# Reshaping a minibinder against a bacterial helix-turn-helix regulator

The surface this binder covers is mostly helical: a stretch of aromatic and leucine side chains with a few charged residues among them. It belongs to a bacterial helix-turn-helix transcriptional regulator, and the 81-residue minibinder meets it with two helices.

Target sequence: MVQLPQPALDRVFGALTDPTRRAMLARLAEDGSLSISELAKPLPMSLPAVMKHLDVLEGAGLVARQKAGRTVTCRLVGAPLEDAMAWLQRYARFWEESLDRLAAALERAP

Starting binder sequence: SKEEEIYKEIVDNIMEVIREERKFAKEMIDEEVAASGGNPDVKKKLQVIFGELSKLDIEEIKELFRKKSPKLYEMFVKKLQ

A model of the two together, with the target as the first chain:
Amino acid sequence: MVQLPQPALDRVFGALTDPTRRAMLARLAEDGSLSISELAKPLPMSLPAVMKHLDVLEGAGLVARQKAGRTVTCRLVGAPLEDAMAWLQRYARFWEESLDRLAAALERAP
Amino acid sequence: SKEEEIYKEIVDNIMEVIREERKFAKEMIDEEVAASGGNPDVKKKLQVIFGELSKLDIEEIKELFRKKSPKLYEMFVKKLQ
Repeated sequence: MVQLPQPALDRVFGALTDPTRRAMLARLAEDGSLSISELAKPLPMSLPAVMKHLDVLEGAGLVARQKAGRTVTCRLVGAPLEDAMAWLQRYARFWEESLDRLAAALERAP
Repeated sequence: SKEEEIYKEIVDNIMEVIREERKFAKEMIDEEVAASGGNPDVKKKLQVIFGELSKLDIEEIKELFRKKSPKLYEMFVKKLQ
């Protein structure tokens, strides 16, 4: 099965550095899909500013736009987030084991 | 002294872990750079991210040592330089 192209991790992490974009992703995760105006409604910014955030999220592969009749809606694309989590977990696992061993050694040390 | 020998072993062991983690981080970055077609901006961004992650873990180690003994903390900081 041919796998869809994956966006670069740096674009995923870059997209996640902004609290507004994280809030937008959280809403999409909870609500499934939302129109652009629904996403913008609770945000303290102009619609063009929201569109710029959506462009960044879409460029990172985290959001897909789709037509639902006459309305354009946005939905979360989960795979790049799963890839970023797996990447971080490879690194975090190394530290978890080593810090556990260090803590035990310190308990025994004078 | 026996205390100093134990502390030296602990510091030497964690320094080896730090070297291994830095090697592993470099391998992870190199994989992503290769996947991007060798993009130098990808490398720079990931090096910054990894640098920040490493700083957080090293600060956690420093706090563990500081709580245990000022001497152990000083030995560790000296090795980091």

All structures and binding verdicts here are computed predictions, with nothing measured. Each mutant is compared with its parent, the best design so far, and its mutations are kept only where stated. Mutations are always in the binder.

## E60R

Problem: Does E60R leave predicted binding unchanged?

Solution: Yes, essentially. Either side chain on helix 2 rests against target L99, which suggests that this contact is indifferent to charge.

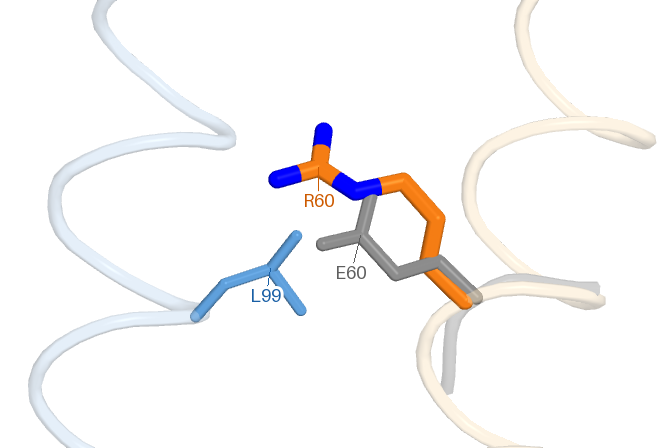
E60R beside target L99, with the old side chain gray, the new one orange and the target's residues blue. Each close-up shows one of several predicted models, with close polar atoms joined by dashes; the text counts only contacts that most of the models share.

## E21W and E31W

Problem: Could you tell me whether the E21W, E31W mutant loses or gains predicted affinity?

Solution: It loses affinity in the model. On the parent's helix 1, E21 lies against target F94 and W95, and E31 forms a salt bridge with target R90. Tryptophan cannot keep that bridge, but the mutant has no reliable placement, and neither mutation can be blamed alone.

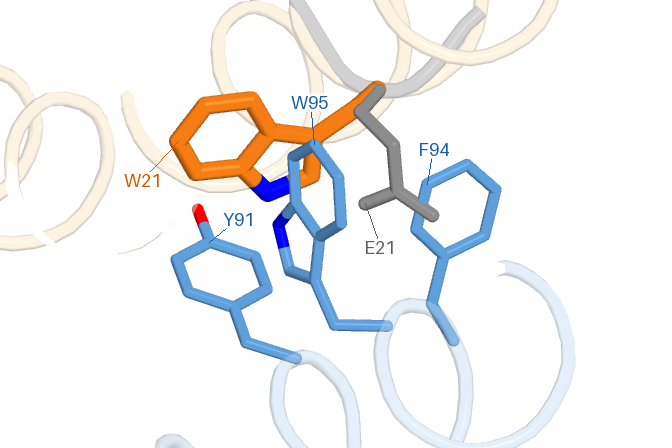
E21W with target Y91, F94 and W95.

## M28L and D57F

Problem: Is the M28L, D57F mutant predicted to bind more tightly than the parent?

Solution: No, about as tightly. L28 keeps target W87 and Y91 but loses R90. F57 gives up a hydrogen bond to target W95 while contacting Y91, W95 and L99, so gains and losses may cancel.

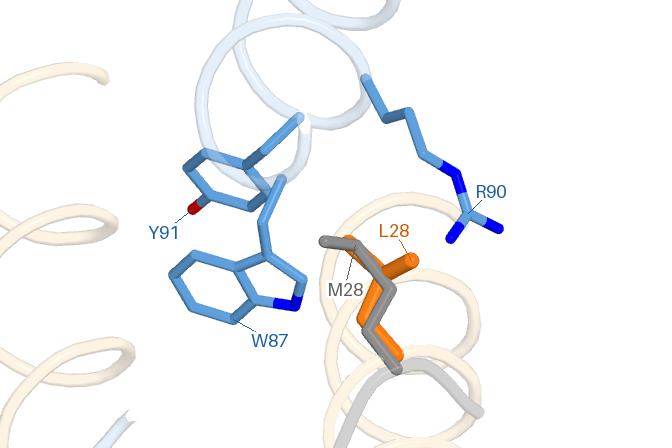
M28L with target W87, R90 and Y91.

## I6V and E31W

Problem: Do I6V and E31W leave computed binding unchanged?

Solution: No, it goes down. In the parent, I6 touches target P110 and E31 pairs with target R90; the mutant's position is uncertain. E31W is shared with an earlier setback, which casts suspicion on it without isolating it.

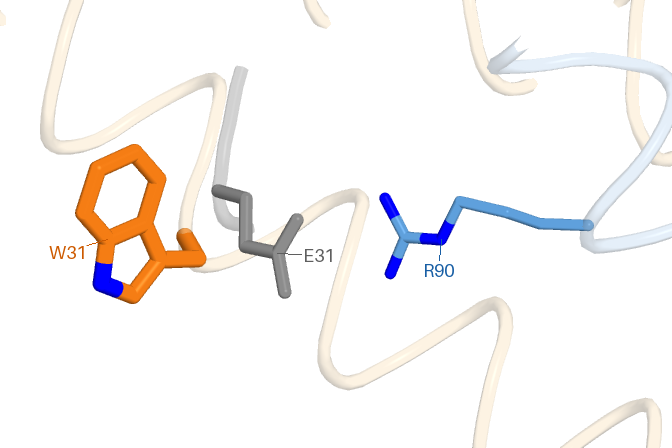
E31W near target R90, with the mutant overlaid on the parent's pose.

## L46E

Problem: Does the L46E mutant gain or lose predicted affinity?

Solution: It is predicted to lose affinity. L46, on helix 2, sits against target D10. No dependable pose emerges for the mutant, but an acid next to that aspartate would plausibly be repelled.

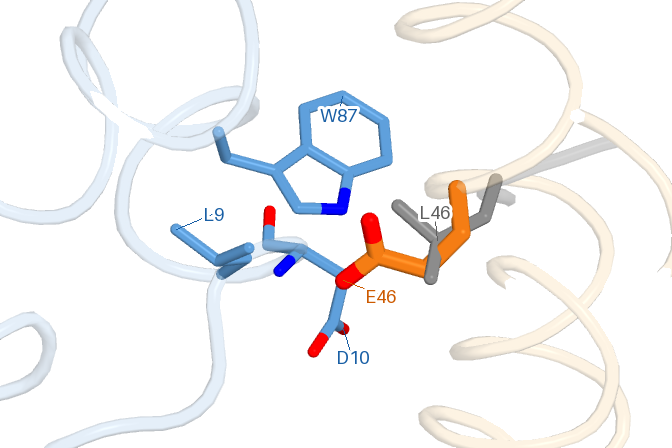
L46E overlaid on the parent's pose, with target L9, D10 and W87.

## F24Y and L64M

Problem: Is binding expected to be tighter with F24Y and L64M?

Solution: No, much the same. Y24 keeps the ring's contacts with target R90 and Y91. M64 reaches beyond target L102 to A103 and L106, yet the extra reach brings no evident benefit.

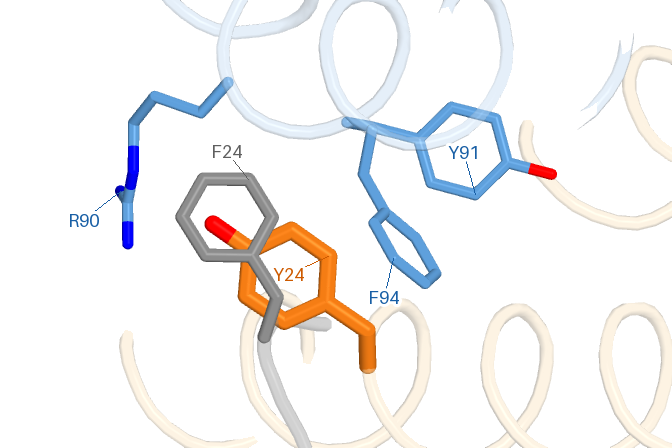
F24Y with target R90, Y91 and F94.

## L46N and S54M

Problem: Is predicted binding unchanged by L46N and S54M?

Solution: No, it falls. The parent's L46 meets target D10, while S54 only grazes target Y91. The mutant cannot be placed with confidence. Since asparagine is neutral, losing leucine's hydrophobic bulk may matter apart from charge, though S54M could contribute.

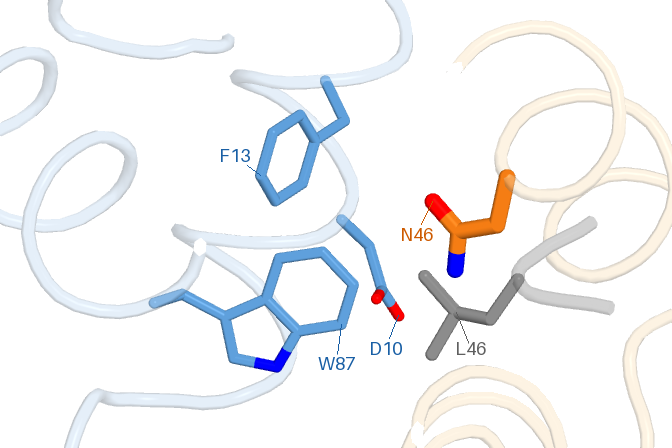
L46N with target D10, F13 and W87.

## D57F and F65V

Problem: Could you say whether D57F with F65V gains or loses modelled affinity?

Solution: Neither. F57 trades the hydrogen bond to target W95 for packing across W95, S98 and L99. The smaller V65 retains target L106 but loses L102, and binder Y7 loses its hydrogen bond to the target's P110 backbone. These changes may offset one another.

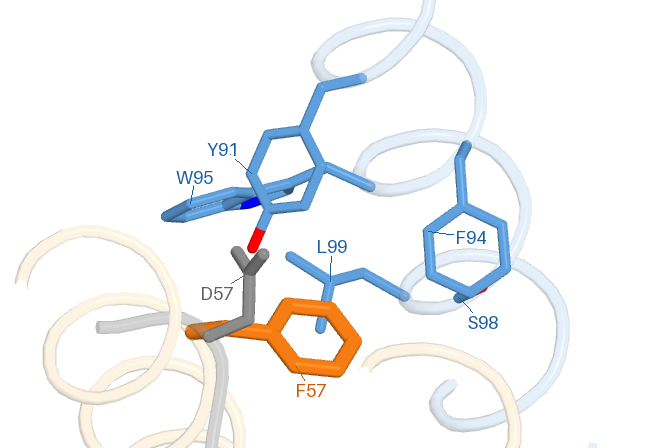
D57F with target Y91, F94, W95, S98 and L99.

## K45G and F65V

Problem: Is the K45G, F65V mutant predicted to bind more tightly than the parent?

Solution: Yes, and it becomes the parent. K45, on helix 2, had a salt bridge to target D10, whereas G45 merely brushes F13 and T17. V65 loses target L102 and scarcely reaches L106. Binder E3 and I10 pick up target P110 and A109, respectively, but binder E32 comes close to the like-charged D10. These contacts do not readily explain the gain.

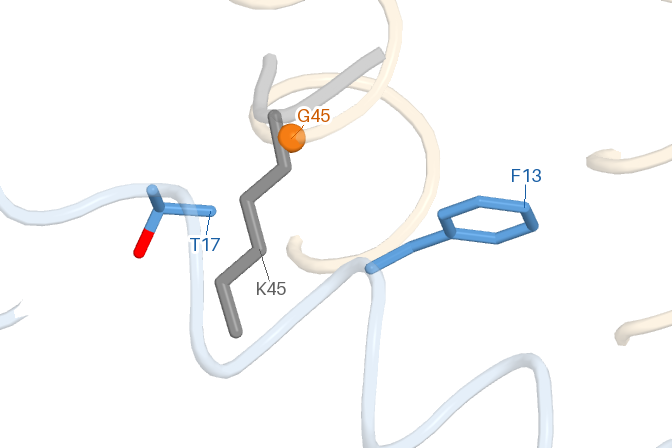
K45G with target F13 and T17, the old binder overlaid on the new pose.

## L64T

Problem: Does L64T leave modelled binding unchanged?

Solution: Yes, roughly. L64 only skims target L99 and L106 in this parent. T64 contacts target L102, while binder D57 loses its hydrogen bond to target W95. Position 64 appears tolerant.

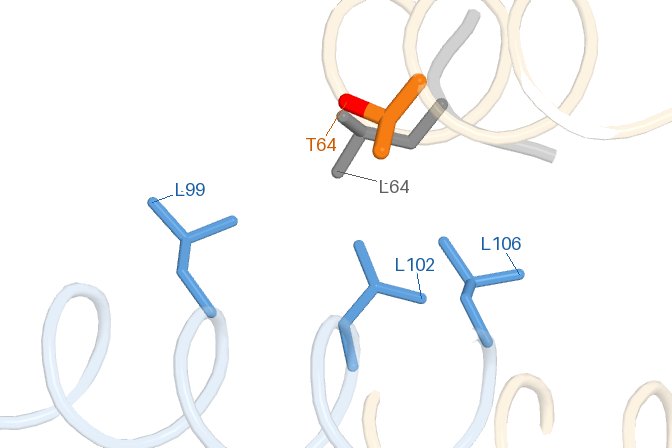
L64T with target L99, L102 and L106.

## E21Y

Problem: Does E21Y raise or lower predicted affinity?

Solution: It lowers it sharply. In this parent, E21 hydrogen-bonds to target Y91. Y21 lies against target F94 and W95 without that bond, and binder D57 and E60 lose their hydrogen bonds to W95. The bulky ring probably disturbs a polar network around the target's aromatics.

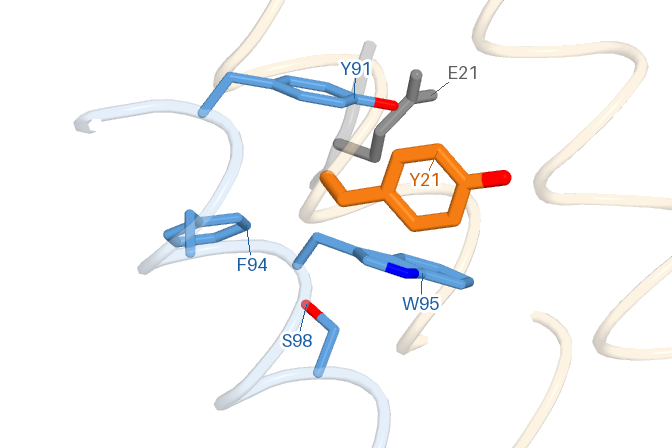
E21Y with target Y91, F94, W95 and S98.

## E31L and V48M

Problem: Is the E31L, V48M mutant expected to bind more tightly?

Solution: No, less tightly. L31 forfeits the salt bridge to target R90 and finds no lasting partner. M48, on helix 2, settles against target T17, which valine hardly reached. The lost bridge is a likely cause, consistent with both E31W mutants, though it is never tested alone.

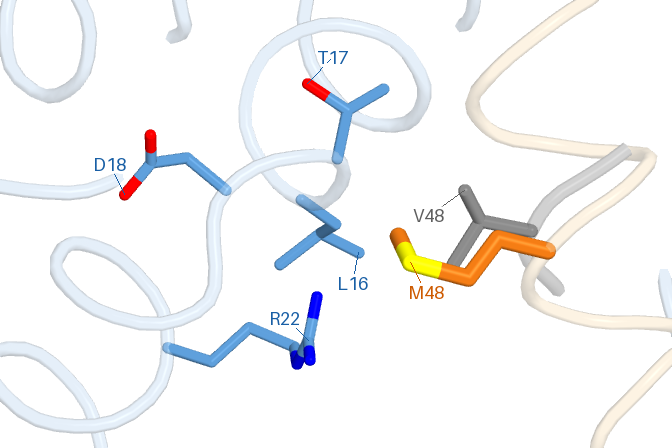
V48M with target L16, T17, D18 and R22.

## I49Y

Problem: Does predicted binding stay the same with I49Y?

Solution: No, it drops steeply. I49, on helix 2, nestles against target F13. The mutant yields no trustworthy pose, but a larger ring with a polar tip may not fit this hydrophobic spot.

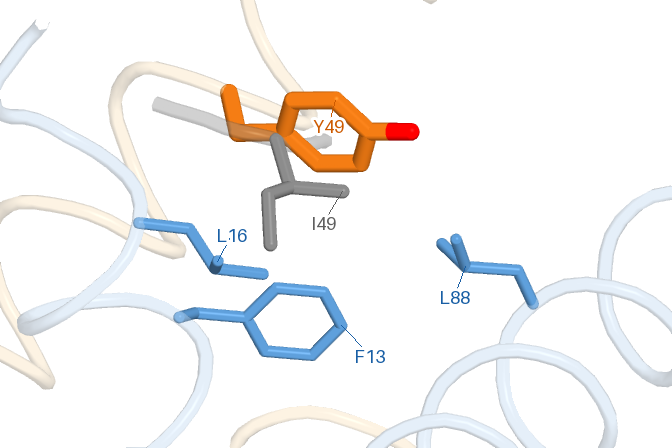
I49Y with target F13, L16 and L88.

## E21R and E60R

Problem: Would you tell me whether E21R with E60R loses or gains computed affinity?

Solution: It loses affinity in the model. R21 touches target Y91, F94, W95 and S98, but hydrogen-bonds to the F94 backbone instead of Y91. Neither R60 nor binder D57 keeps a hydrogen bond to target W95. Arginine's side chain cannot accept hydrogen bonds as glutamate's does, which may outweigh its wider reach.

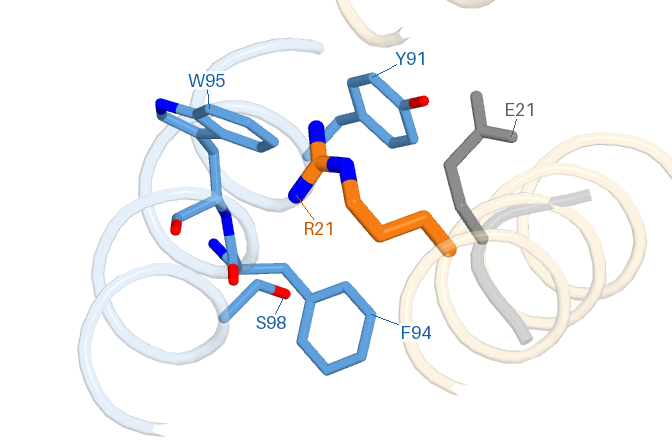
E21R with target Y91, F94, W95 and S98.

## V48D and D57W

Problem: Do V48D and D57W tighten predicted binding?

Solution: No, they weaken it greatly. The parent's V48 lightly touches target L16, T17 and R22, and D57 hydrogen-bonds to target Y91 and W95. With the mutant's pose unresolved, a charge near L16 and a large ring displacing those bonds are both possible causes.

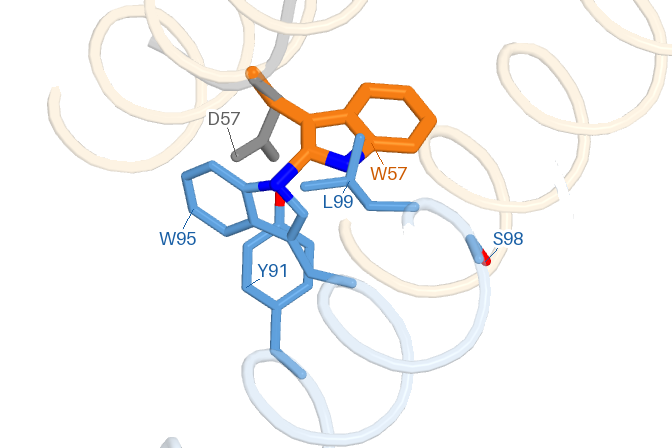
D57W with target Y91, W95, S98 and L99.

## E32R and V65W

Problem: Do E32R and V65W leave predicted binding unchanged?

Solution: No, it goes up, and both mutations join the parent. On helix 1, R32 replaces a like-charge encounter with target D10 by a salt bridge, keeps F13 and W87, and hydrogen-bonds to Q3 instead of Q6. W65 rests on target L106, which valine only grazed. Either mutation, or both, could be responsible.

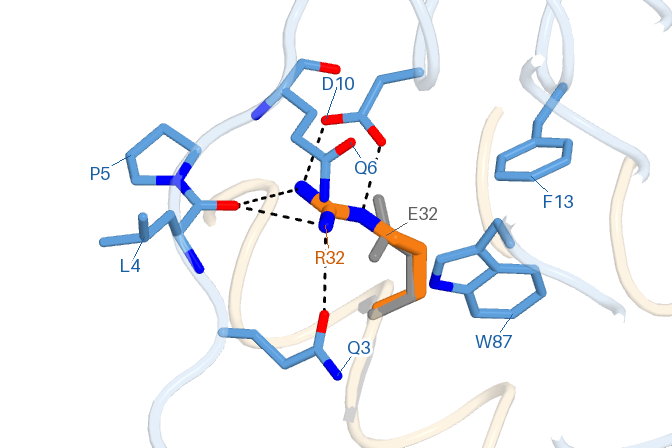
E32R with target Q3, Q6, D10, F13 and W87.

## I61T and K68M

Problem: Does the I61T, K68M mutant gain or lose predicted affinity?

Solution: It loses a great deal. On helix 2, I61 packs against target W95 and L102, whereas T61 makes only glancing contact with W95 and L99. M68 loses lysine's salt bridge to target E107 and most of its contact with L106. Binder D57 and E60 also lose hydrogen bonds to target Y91 and W95, respectively. Both packing and polar losses may contribute.

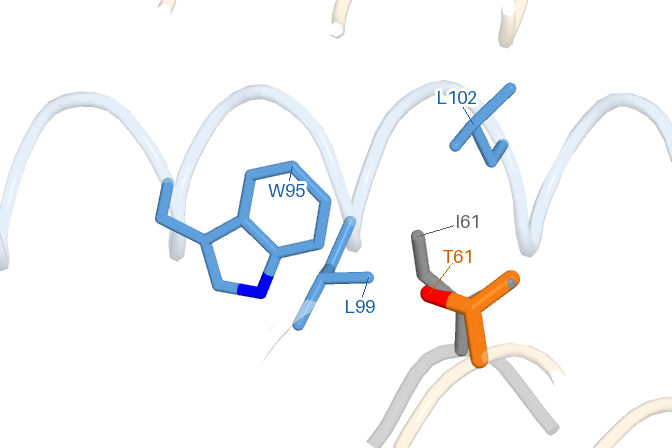
I61T with target W95, L99 and L102.

## V48W

Problem: Is the V48W mutant predicted to bind more tightly than the parent?

Solution: Yes, and the mutation is kept. V48 contacts target R22 in this parent, while W48 spans both L16 and R22. The broad indole probably covers hydrophobic surface that valine leaves exposed.

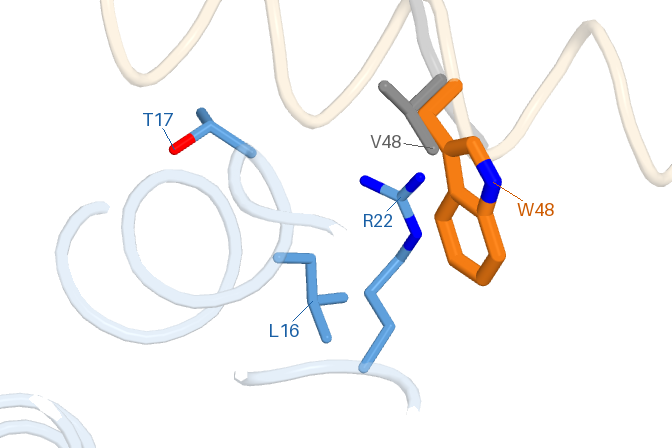
V48W with target L16, T17 and R22.

## What this target wants from a binder

The best design is the V48W mutant, which differs from the start by E32R, K45G, V48W and F65W. It is predicted to bind far better than the start, with a confidently modelled interface.

Final binder sequence: SKEEEIYKEIVDNIMEVIREERKFAKEMIDERVAASGGNPDVKKGLQWIFGELSKLDIEEIKELWRKKSPKLYEMFVKKLQ

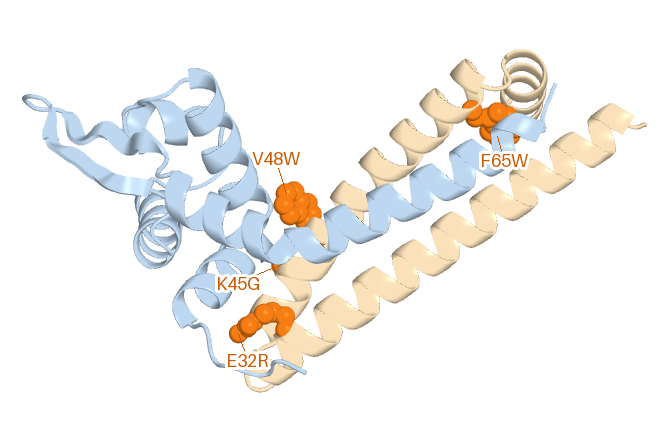
The final complex, with the target pale blue, the binder pale orange and side chains that differ from the start as orange spheres.

The predictions favor a hydrophobic face with well-placed polar groups. Binder L46 and I49 cover target F13, with tryptophan at 48 reaching L16 and R22. Binder F24, M28 and F50 surround target Y91, while I61, L64 and W65 follow the target helix from W95 to L106.

They also favor acids at binder 21, 57 and 60, accepting hydrogen bonds from target Y91 and W95, with the clearest evidence for E21. Complementary charges pair binder E31 with target R90, R32 with target D10, and K68 with target E107, although none is varied alone. Binder position 64 tolerates change, and 45 needs no lysine.

The predictions argue against an acid at 46, tyrosine at 49 and bulky replacements for E21. On the less direct evidence of paired mutations, they also disfavor losing the charge at 31 or 68 and placing small polar side chains at 46, 48 or 61.